Nanobody variants against a RES domain-containing protein

Target, a RES domain-containing protein from Pseudomonadota: MIRAIRITKAKYANQAFTGQGGLFVSGRWHRKMVPMVYCSSTCSLATLEVFVNLQEGAKKIKFVSFEVSMPDGLVIDIESITSLPKRWRNEPPEEGTKKIGSDWARSMGSAVLSVPSATVPSERNYLLNPMHLDFSKVTINKAVPFSFDSRLWK

Starting nanobody, numbered sequentially: EVQLVESGGGLVQPGGSLTLSCAASGFTSGEPWDAWYRQAPGKKRELVAGITYEGRTDYMDSVKGRFTISRDNAKNSVYLQMNSLRAEDTAVYYCARVDLSLERNRYRGHWGQGTLVTVSS

In silico complex, binder last:
């Protein structure tokens, strides 16, 4: 079993694993109109991934965390299916990584794709495809209130 | 158990119209979103149109202005109005619903069996 963490705004807890945000906006590993859910290998990575993208006023926002458990057999490493584009870490994200993740999701090749984190490249994020038949084998624990340590806001 | 049943596919000439229907049953109390996907022979399944629980819609670029997704909650049904059909729209069309019942801490995509749309002279 592989464990992963997803931190999201509390008001979106009921939508945290639907991938429906991908209908309207792209991310590093998906184009618009591609449902996708992003998780991190650890709580600390998940915390950093959310924090680096926060905007002004985020100190007032309530968050929750989810623990996710998934069978090892559901996970494919991105390195086994492609080479990463040279600019895969650029901000804002570029088309190369969006294409890779979107093609993986559309192929239904696996329920989960392990990718390196652009924030901490030695660590892994997990992309979850909510439309894959094996997504039902992923266990999502109940949401738990989450707060950033107050010292992070300095 | 969630079941999705598509209907309304068929053979149509270019420029014609079809309405696809998807009857849904066996729902939970979650906040599902619905979509139409299509798959042409030898191609990957692609999202054509989606409608969120709140009713917000979006479409793949090649169908914008020609296709309209809608939902009738009283009938538990989702529709795809397809106008100005082209040969490239030929595919099996699948209704999909992402059921978000947190009661079991499981999220699932659900698929219908598909309905064939053929656009040819």
């Amino acid at each position: 079993m592989i464990r992963a963490i997803r931190i999201t705004k509390a008001k979106y807890a009921n939508q945290a694993f639907t991938g429906q945000g991908g209908l309207f906006v792209s991310g590093r590993w998906h184009r618009k109109m591609v449902p996708m859910v992003y998780c991190s290998s650890t709580c600390s990575l998940a915390t950093l991934e959310v924090f680096v993208n926060l905007q002004e006023g985020a100190k007032k926002i309530k968050f929750v965390s989810f623990e996710v458990s998934m069978p090892d057999g559901l996970v494919i490493d991105i390195e086994s299916i492609t080479s990463l584009p040279k600019r895969w870490r650029n901000e804002p994200p570029e088309e190369g990584t969006k294409k890779i993740g979107s093609d993986w999701a559309r192929s239904m090749g696996s329920a989960v794709l392990s990718v390196p984190s652009a924030t901490v490249p030695s660590e892994r994020n997990y992309l979850l495809n909510p439309m894959h038949l094996d997504f039902s084998k992923v266990t999502i624990n109940k949401a738990v209130p989450f707060s950033f340590d107050s010292r992070l806001w300095k | 158990e969630v079941q999705l049943v598509e209907s309304g596919g068929g053979l149509v000439q270019p420029g014609g119209s079809l309405t696809l229907s998807c009857a849904a049953s066996g729902f939970t109390s979650g906040e599902p979103w619905d979509a139409w996907y299509r798959q042409a022979p030898g191609k990957k399944r692609e999202l054509v149109a989606g409608i969120t629980y709140e009713g917000r819609t979006d479409y793949m670029d090649s169908v914008k202005g020609r296709f309209t997704i809608s939902r009738d909650n009283a009938k538990n049904s989702v529709y795809l109005q397809m106008n100005s059909l082209r040969a490239e729209d030929t595919a099996v069309y699948y209704c999909a619903r992402v059921d978000l019942s947190l009661e079991r801490n499981r999220y699932r995509g659900h698929w219908g069996q598909g309905t064939l749309v053929t656009v040819s002279s």

All structures, and each substitution's effect on binding, were computed rather than measured.

1. The first candidate combined W to Q at position 33 in CDR1 with L to Q at position 100 and R to H at position 106 in CDR3. Predicted binding was greatly reduced. W33 had rested against target T18, Q20, L23 and P35 and hydrogen-bonded to the T18 backbone, while the other two residues only grazed the target. Losing that hydrophobic ring may have mattered, but the substitutions came together and no reliable complex could be modelled.

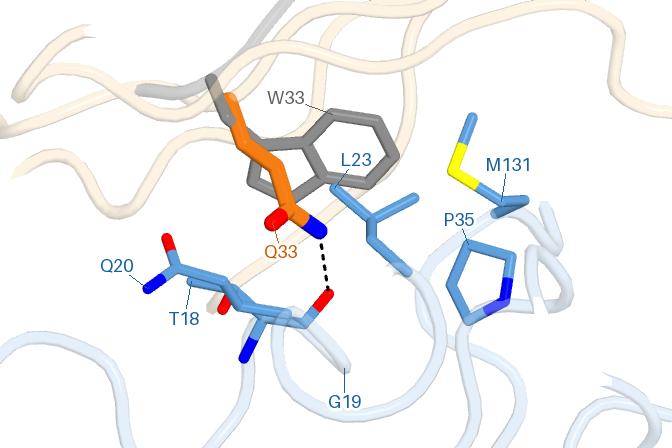
W to Q at binder position 33 near target T18, Q20, L23 and P35, with the old side chain gray, the new one orange and target residues blue. Here and below, any dashes link polar atoms that lie close in one sampled model; the text goes by what most predictions agree on, which may be fewer bonds.

2. R to D at position 108 in CDR3, also made on the starting design, ranked far lower. Arginine had lain against target S136, which aspartate scarcely reached. The shorter side chain, the reversed charge or both could account for the drop.

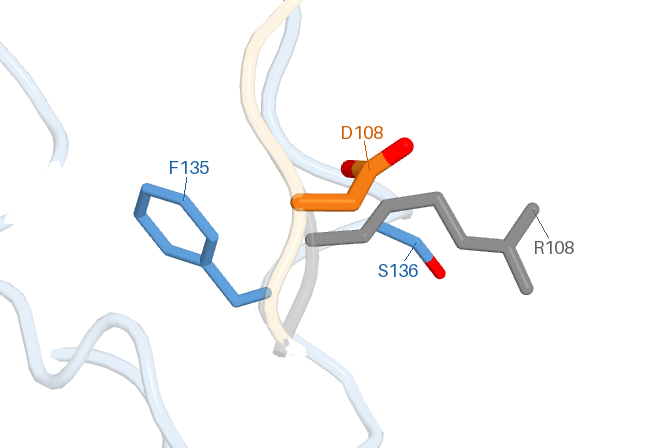
R to D at binder position 108, beside target F135 and S136.

3. With L to R at position 100 in CDR3, computed binding went up. Leucine had only brushed target N14 and T18, whereas arginine hydrogen-bonded to N14. Hydrogen bonds also appeared from binder R106 to target T139 and from binder Y107 to the target N14 backbone. A long hydrogen-bond donor probably suits this polar loop better than a hydrocarbon does. This candidate became the best design so far.

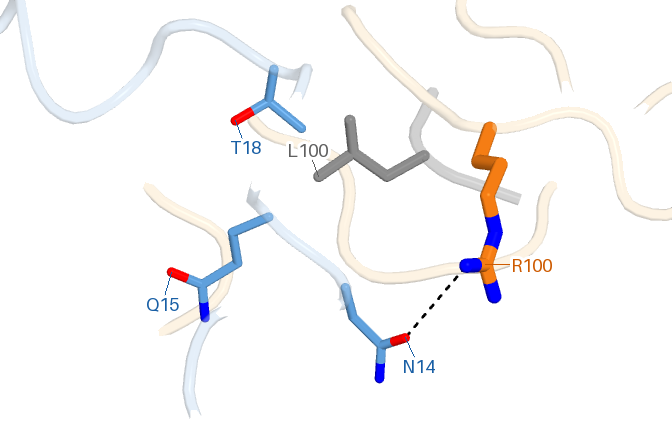
L to R at binder position 100, with target N14, Q15 and T18.

4. D to Y at position 58 in CDR2 was predicted to be damaging and was not kept. Aspartate had touched target F24 and formed a salt bridge with K32. Tyrosine covered target L23, F24 and M33 but gave up the bridge, while binder L47 lost target L23 and binder E54 lost its hydrogen bond to target Q15. The ring may have disturbed its neighbours more than its own packing repaid.

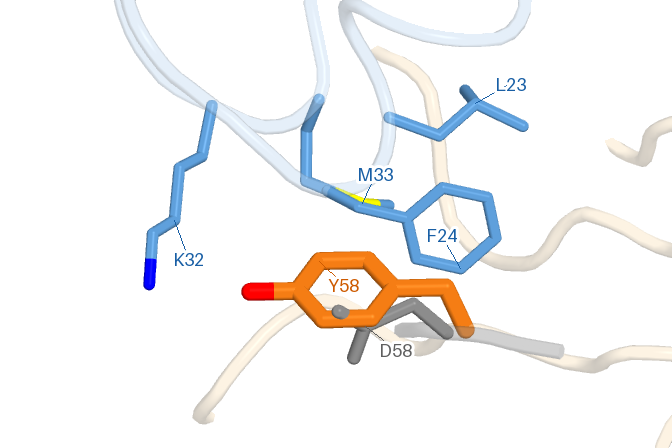
D to Y at binder position 58, among target L23, F24, K32 and M33.

5. R to G at position 106 in CDR3 reduced predicted binding, so arginine stayed. It had hydrogen-bonded to target T139 and the S136 backbone, while glycine made no lasting contact. The lost bonds are the likely cause, perhaps along with a floppier loop.

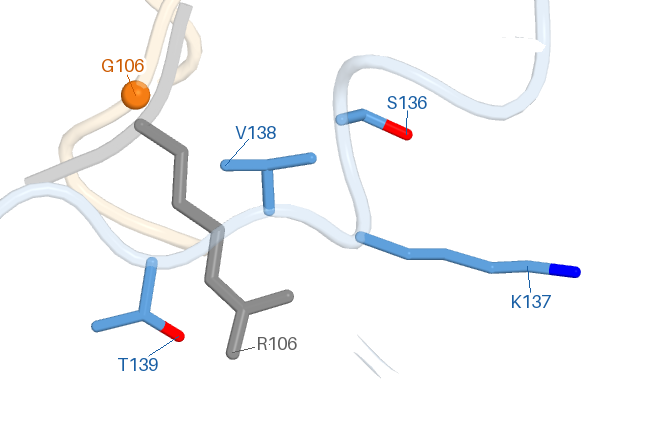
R to G at binder position 106, alongside target S136 through T139.

6. G to A at position 109 in CDR3 ranked higher. Glycine had shared a main-chain hydrogen bond with target P130. Alanine instead sat against target M131, which binder W33 now reached too. Closer hydrophobic packing around the methionine plausibly helped, as might a stiffer backbone. A109 joined R100 in the best design so far.

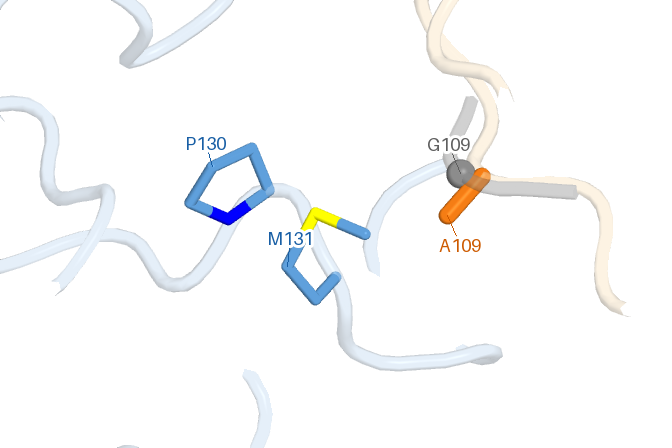
G to A at binder position 109, next to target P130 and M131.

7. This candidate carried E to T at position 54 in CDR2, plus V to S at position 98 and R to Q at position 100 in CDR3. Computed binding went down, and none was kept. Position 54 lost an already faint contact. S98 traded valine's packing against target T18 and M131 for a hydrogen bond to the T18 backbone. Q100 bonded to the backbone of target A13, A16 and F17 instead of to N14, and binder Y107 also lost its N14 bond. The new polar contacts apparently did not compensate, though no single substitution can be blamed.

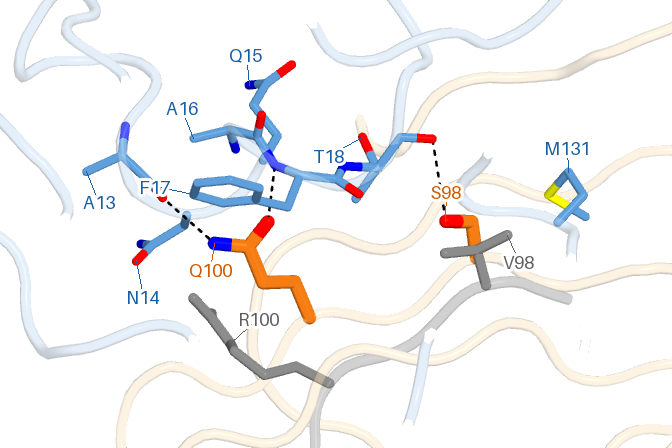
R to Q at binder position 100 and V to S at position 98, with target A13 through T18 and M131.

8. W to I at position 33 in CDR1, Y to L at position 53 in CDR2 and N to S at position 105 in CDR3 together ranked far lower and were dropped. I33 retained target Q20 and L23 but lost T18, P35 and M131. L53 lacked tyrosine's light touch on target Q15 and Q20, while S105 preserved the main-chain hydrogen bond with target I140. Position 33 changed most visibly, but its share of the loss was not isolated.

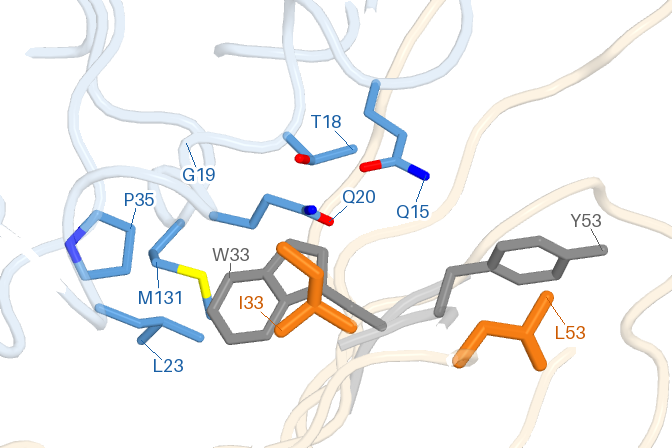
W to I at binder position 33 and Y to L at position 53, near target Q15, T18, Q20 and L23.

9. Next came E to D at position 54 in CDR2, with R to L at position 100 and L to I at position 102 in CDR3. Predicted binding was reduced, and the best design so far stood. None of the new residues held a stable contact. The bond from R100 to target N14 disappeared, as did binder N105's bond to target I140 and binder W33's contact with target M131. The result agreed with the preference for arginine over leucine in candidate 3.

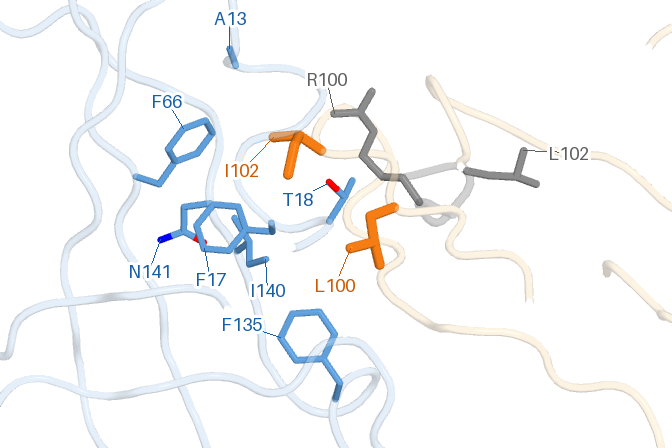
R to L at binder position 100 and L to I at position 102, with target residues including F17, T18 and I140.

10. L to I at position 102, on its own, left predicted binding essentially unchanged and was not adopted. Neither side chain engaged the target consistently. This suggests that the previous drop arose from the other substitutions.

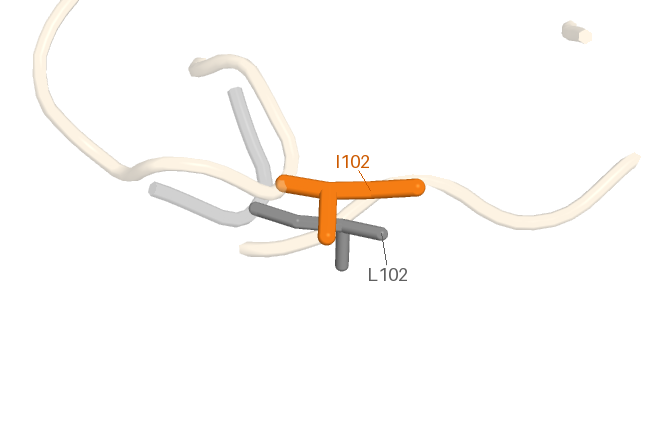
L to I at binder position 102, with no target residue near enough to draw.

11. W to L at position 33 in CDR1 was combined with T to I at position 57 and D to G at position 58 in CDR2. The set was predicted to be advantageous and became the best design so far. L33 kept packing against target T18, Q20 and L23, without tryptophan's hydrogen bond or its reach to P35 and M131. Position 57 still only skimmed target F24, and G58 surrendered the salt bridge to target K32. Elsewhere, binder E31 gained contact with target Q15, and binder V98 with target P130. Smaller residues may have let the loops settle differently, but the contacts do not clearly explain the gain or assign it to one substitution.

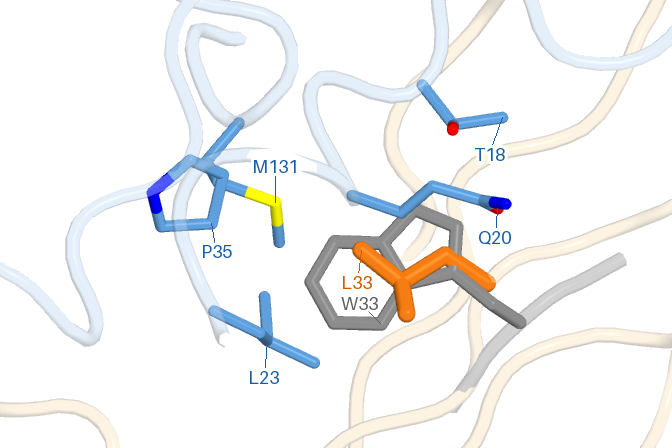
W to L at binder position 33, with target T18, Q20, L23, P35 and M131.

12. E to D at position 54 in CDR2 was predicted to be tolerated, with no gain to carry forward. Glutamate's marginal contact with target Q15 and Q20 vanished, while binder Y53 settled against both. Position 54 seemed to contribute little, leaving position 100 the likeliest cause of the drop in candidate 9.

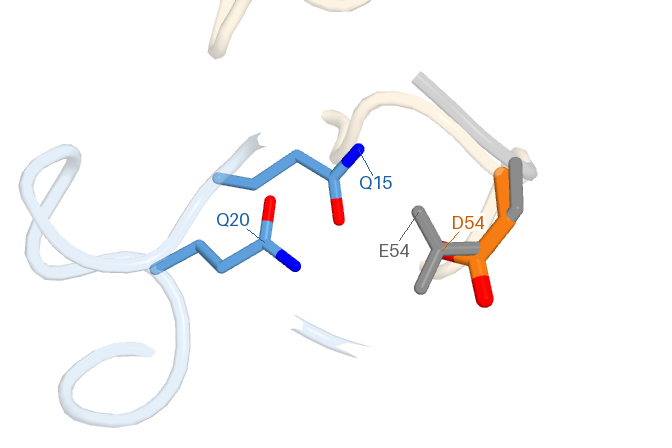
E to D at binder position 54, near target Q15 and Q20.

13. I to A at position 57 in CDR2 ranked about level, and isoleucine was retained. Both residues only grazed target F24, and small contact gains and losses elsewhere apparently balanced. Isoleucine's bulk was therefore probably not what lifted candidate 11.

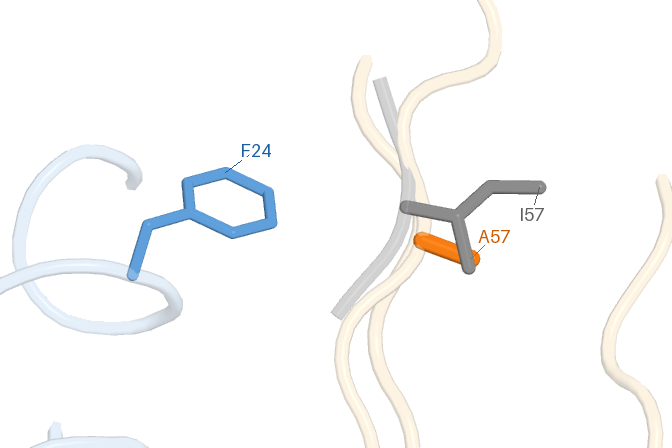
I to A at binder position 57, beside target F24.

14. After E to H at position 31 in CDR1, computed binding held roughly steady, so glutamate remained. Histidine reproduced its packing against target N14 and Q15 and its hydrogen bond to Q15. These neutral amides seem to accept a polar partner without requiring a negative charge.

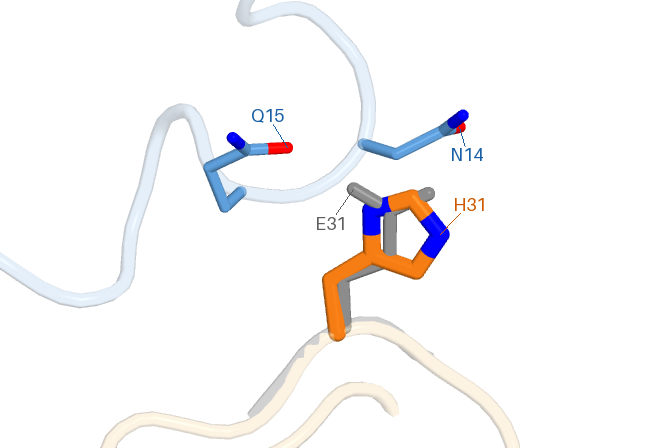
E to H at binder position 31, with target N14 and Q15.

15. G to A at position 50 and G to M at position 58 in CDR2, with V to L at position 98 in CDR3, ranked lower and were not kept. Where the glycines had hardly made contact, A50 met target L23, and M58 met L23, F24 and M33. However, L98 lost target M131, binder L33 lost target T18, and binder E31 lost target Q15. As in candidate 4, added bulk near target L23 may have displaced other contacts, although the three effects cannot be separated.

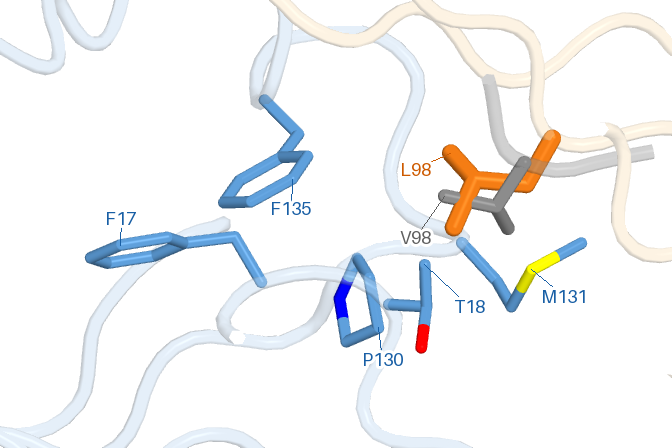
V to L at binder position 98, among target F17, T18, P130 and M131.

Candidate 11 was the best overall, ranking far above the start with L33, I57, G58, R100 and A109: EVQLVESGGGLVQPGGSLTLSCAASGFTSGEPLDAWYRQAPGKKRELVAGITYEGRIGYMDSVKGRFTISRDNAKNSVYLQMNSLRAEDTAVYYCARVDRSLERNRYRAHWGQGTLVTVSS

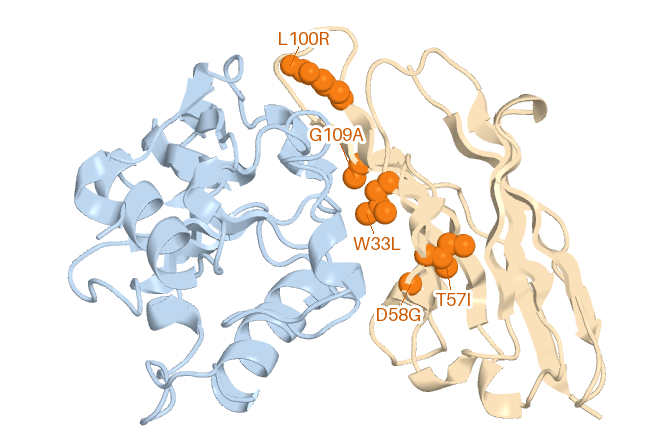
The whole final complex, with the target pale blue, the binder pale orange and side chains that differ from the start as orange spheres.

Against this target, the predictions favor long, polar side chains in CDR3: arginine at binder position 100, near target N14, and at 106 and 108, near target S136. Around target M131 they favor compact hydrophobic residues, with alanine at 109 and probably valine at 98. Binder Y37 and W111 also met M131, L47 lay against target L23, M33 and P35, and Y107 covered target F17, F135 and I140, though none of these was varied.

At binder position 33, the predictions lean toward a hydrophobic residue that reaches target T18 as well as Q20 and L23, with leucine doing best alongside glycine at 58. Positions 31, 54, 57 and 102 tolerated the single substitutions tried. The predictions argue against aspartate at 108, glycine at 106 and bulky residues at 58, where extra local packing came with lost contacts elsewhere.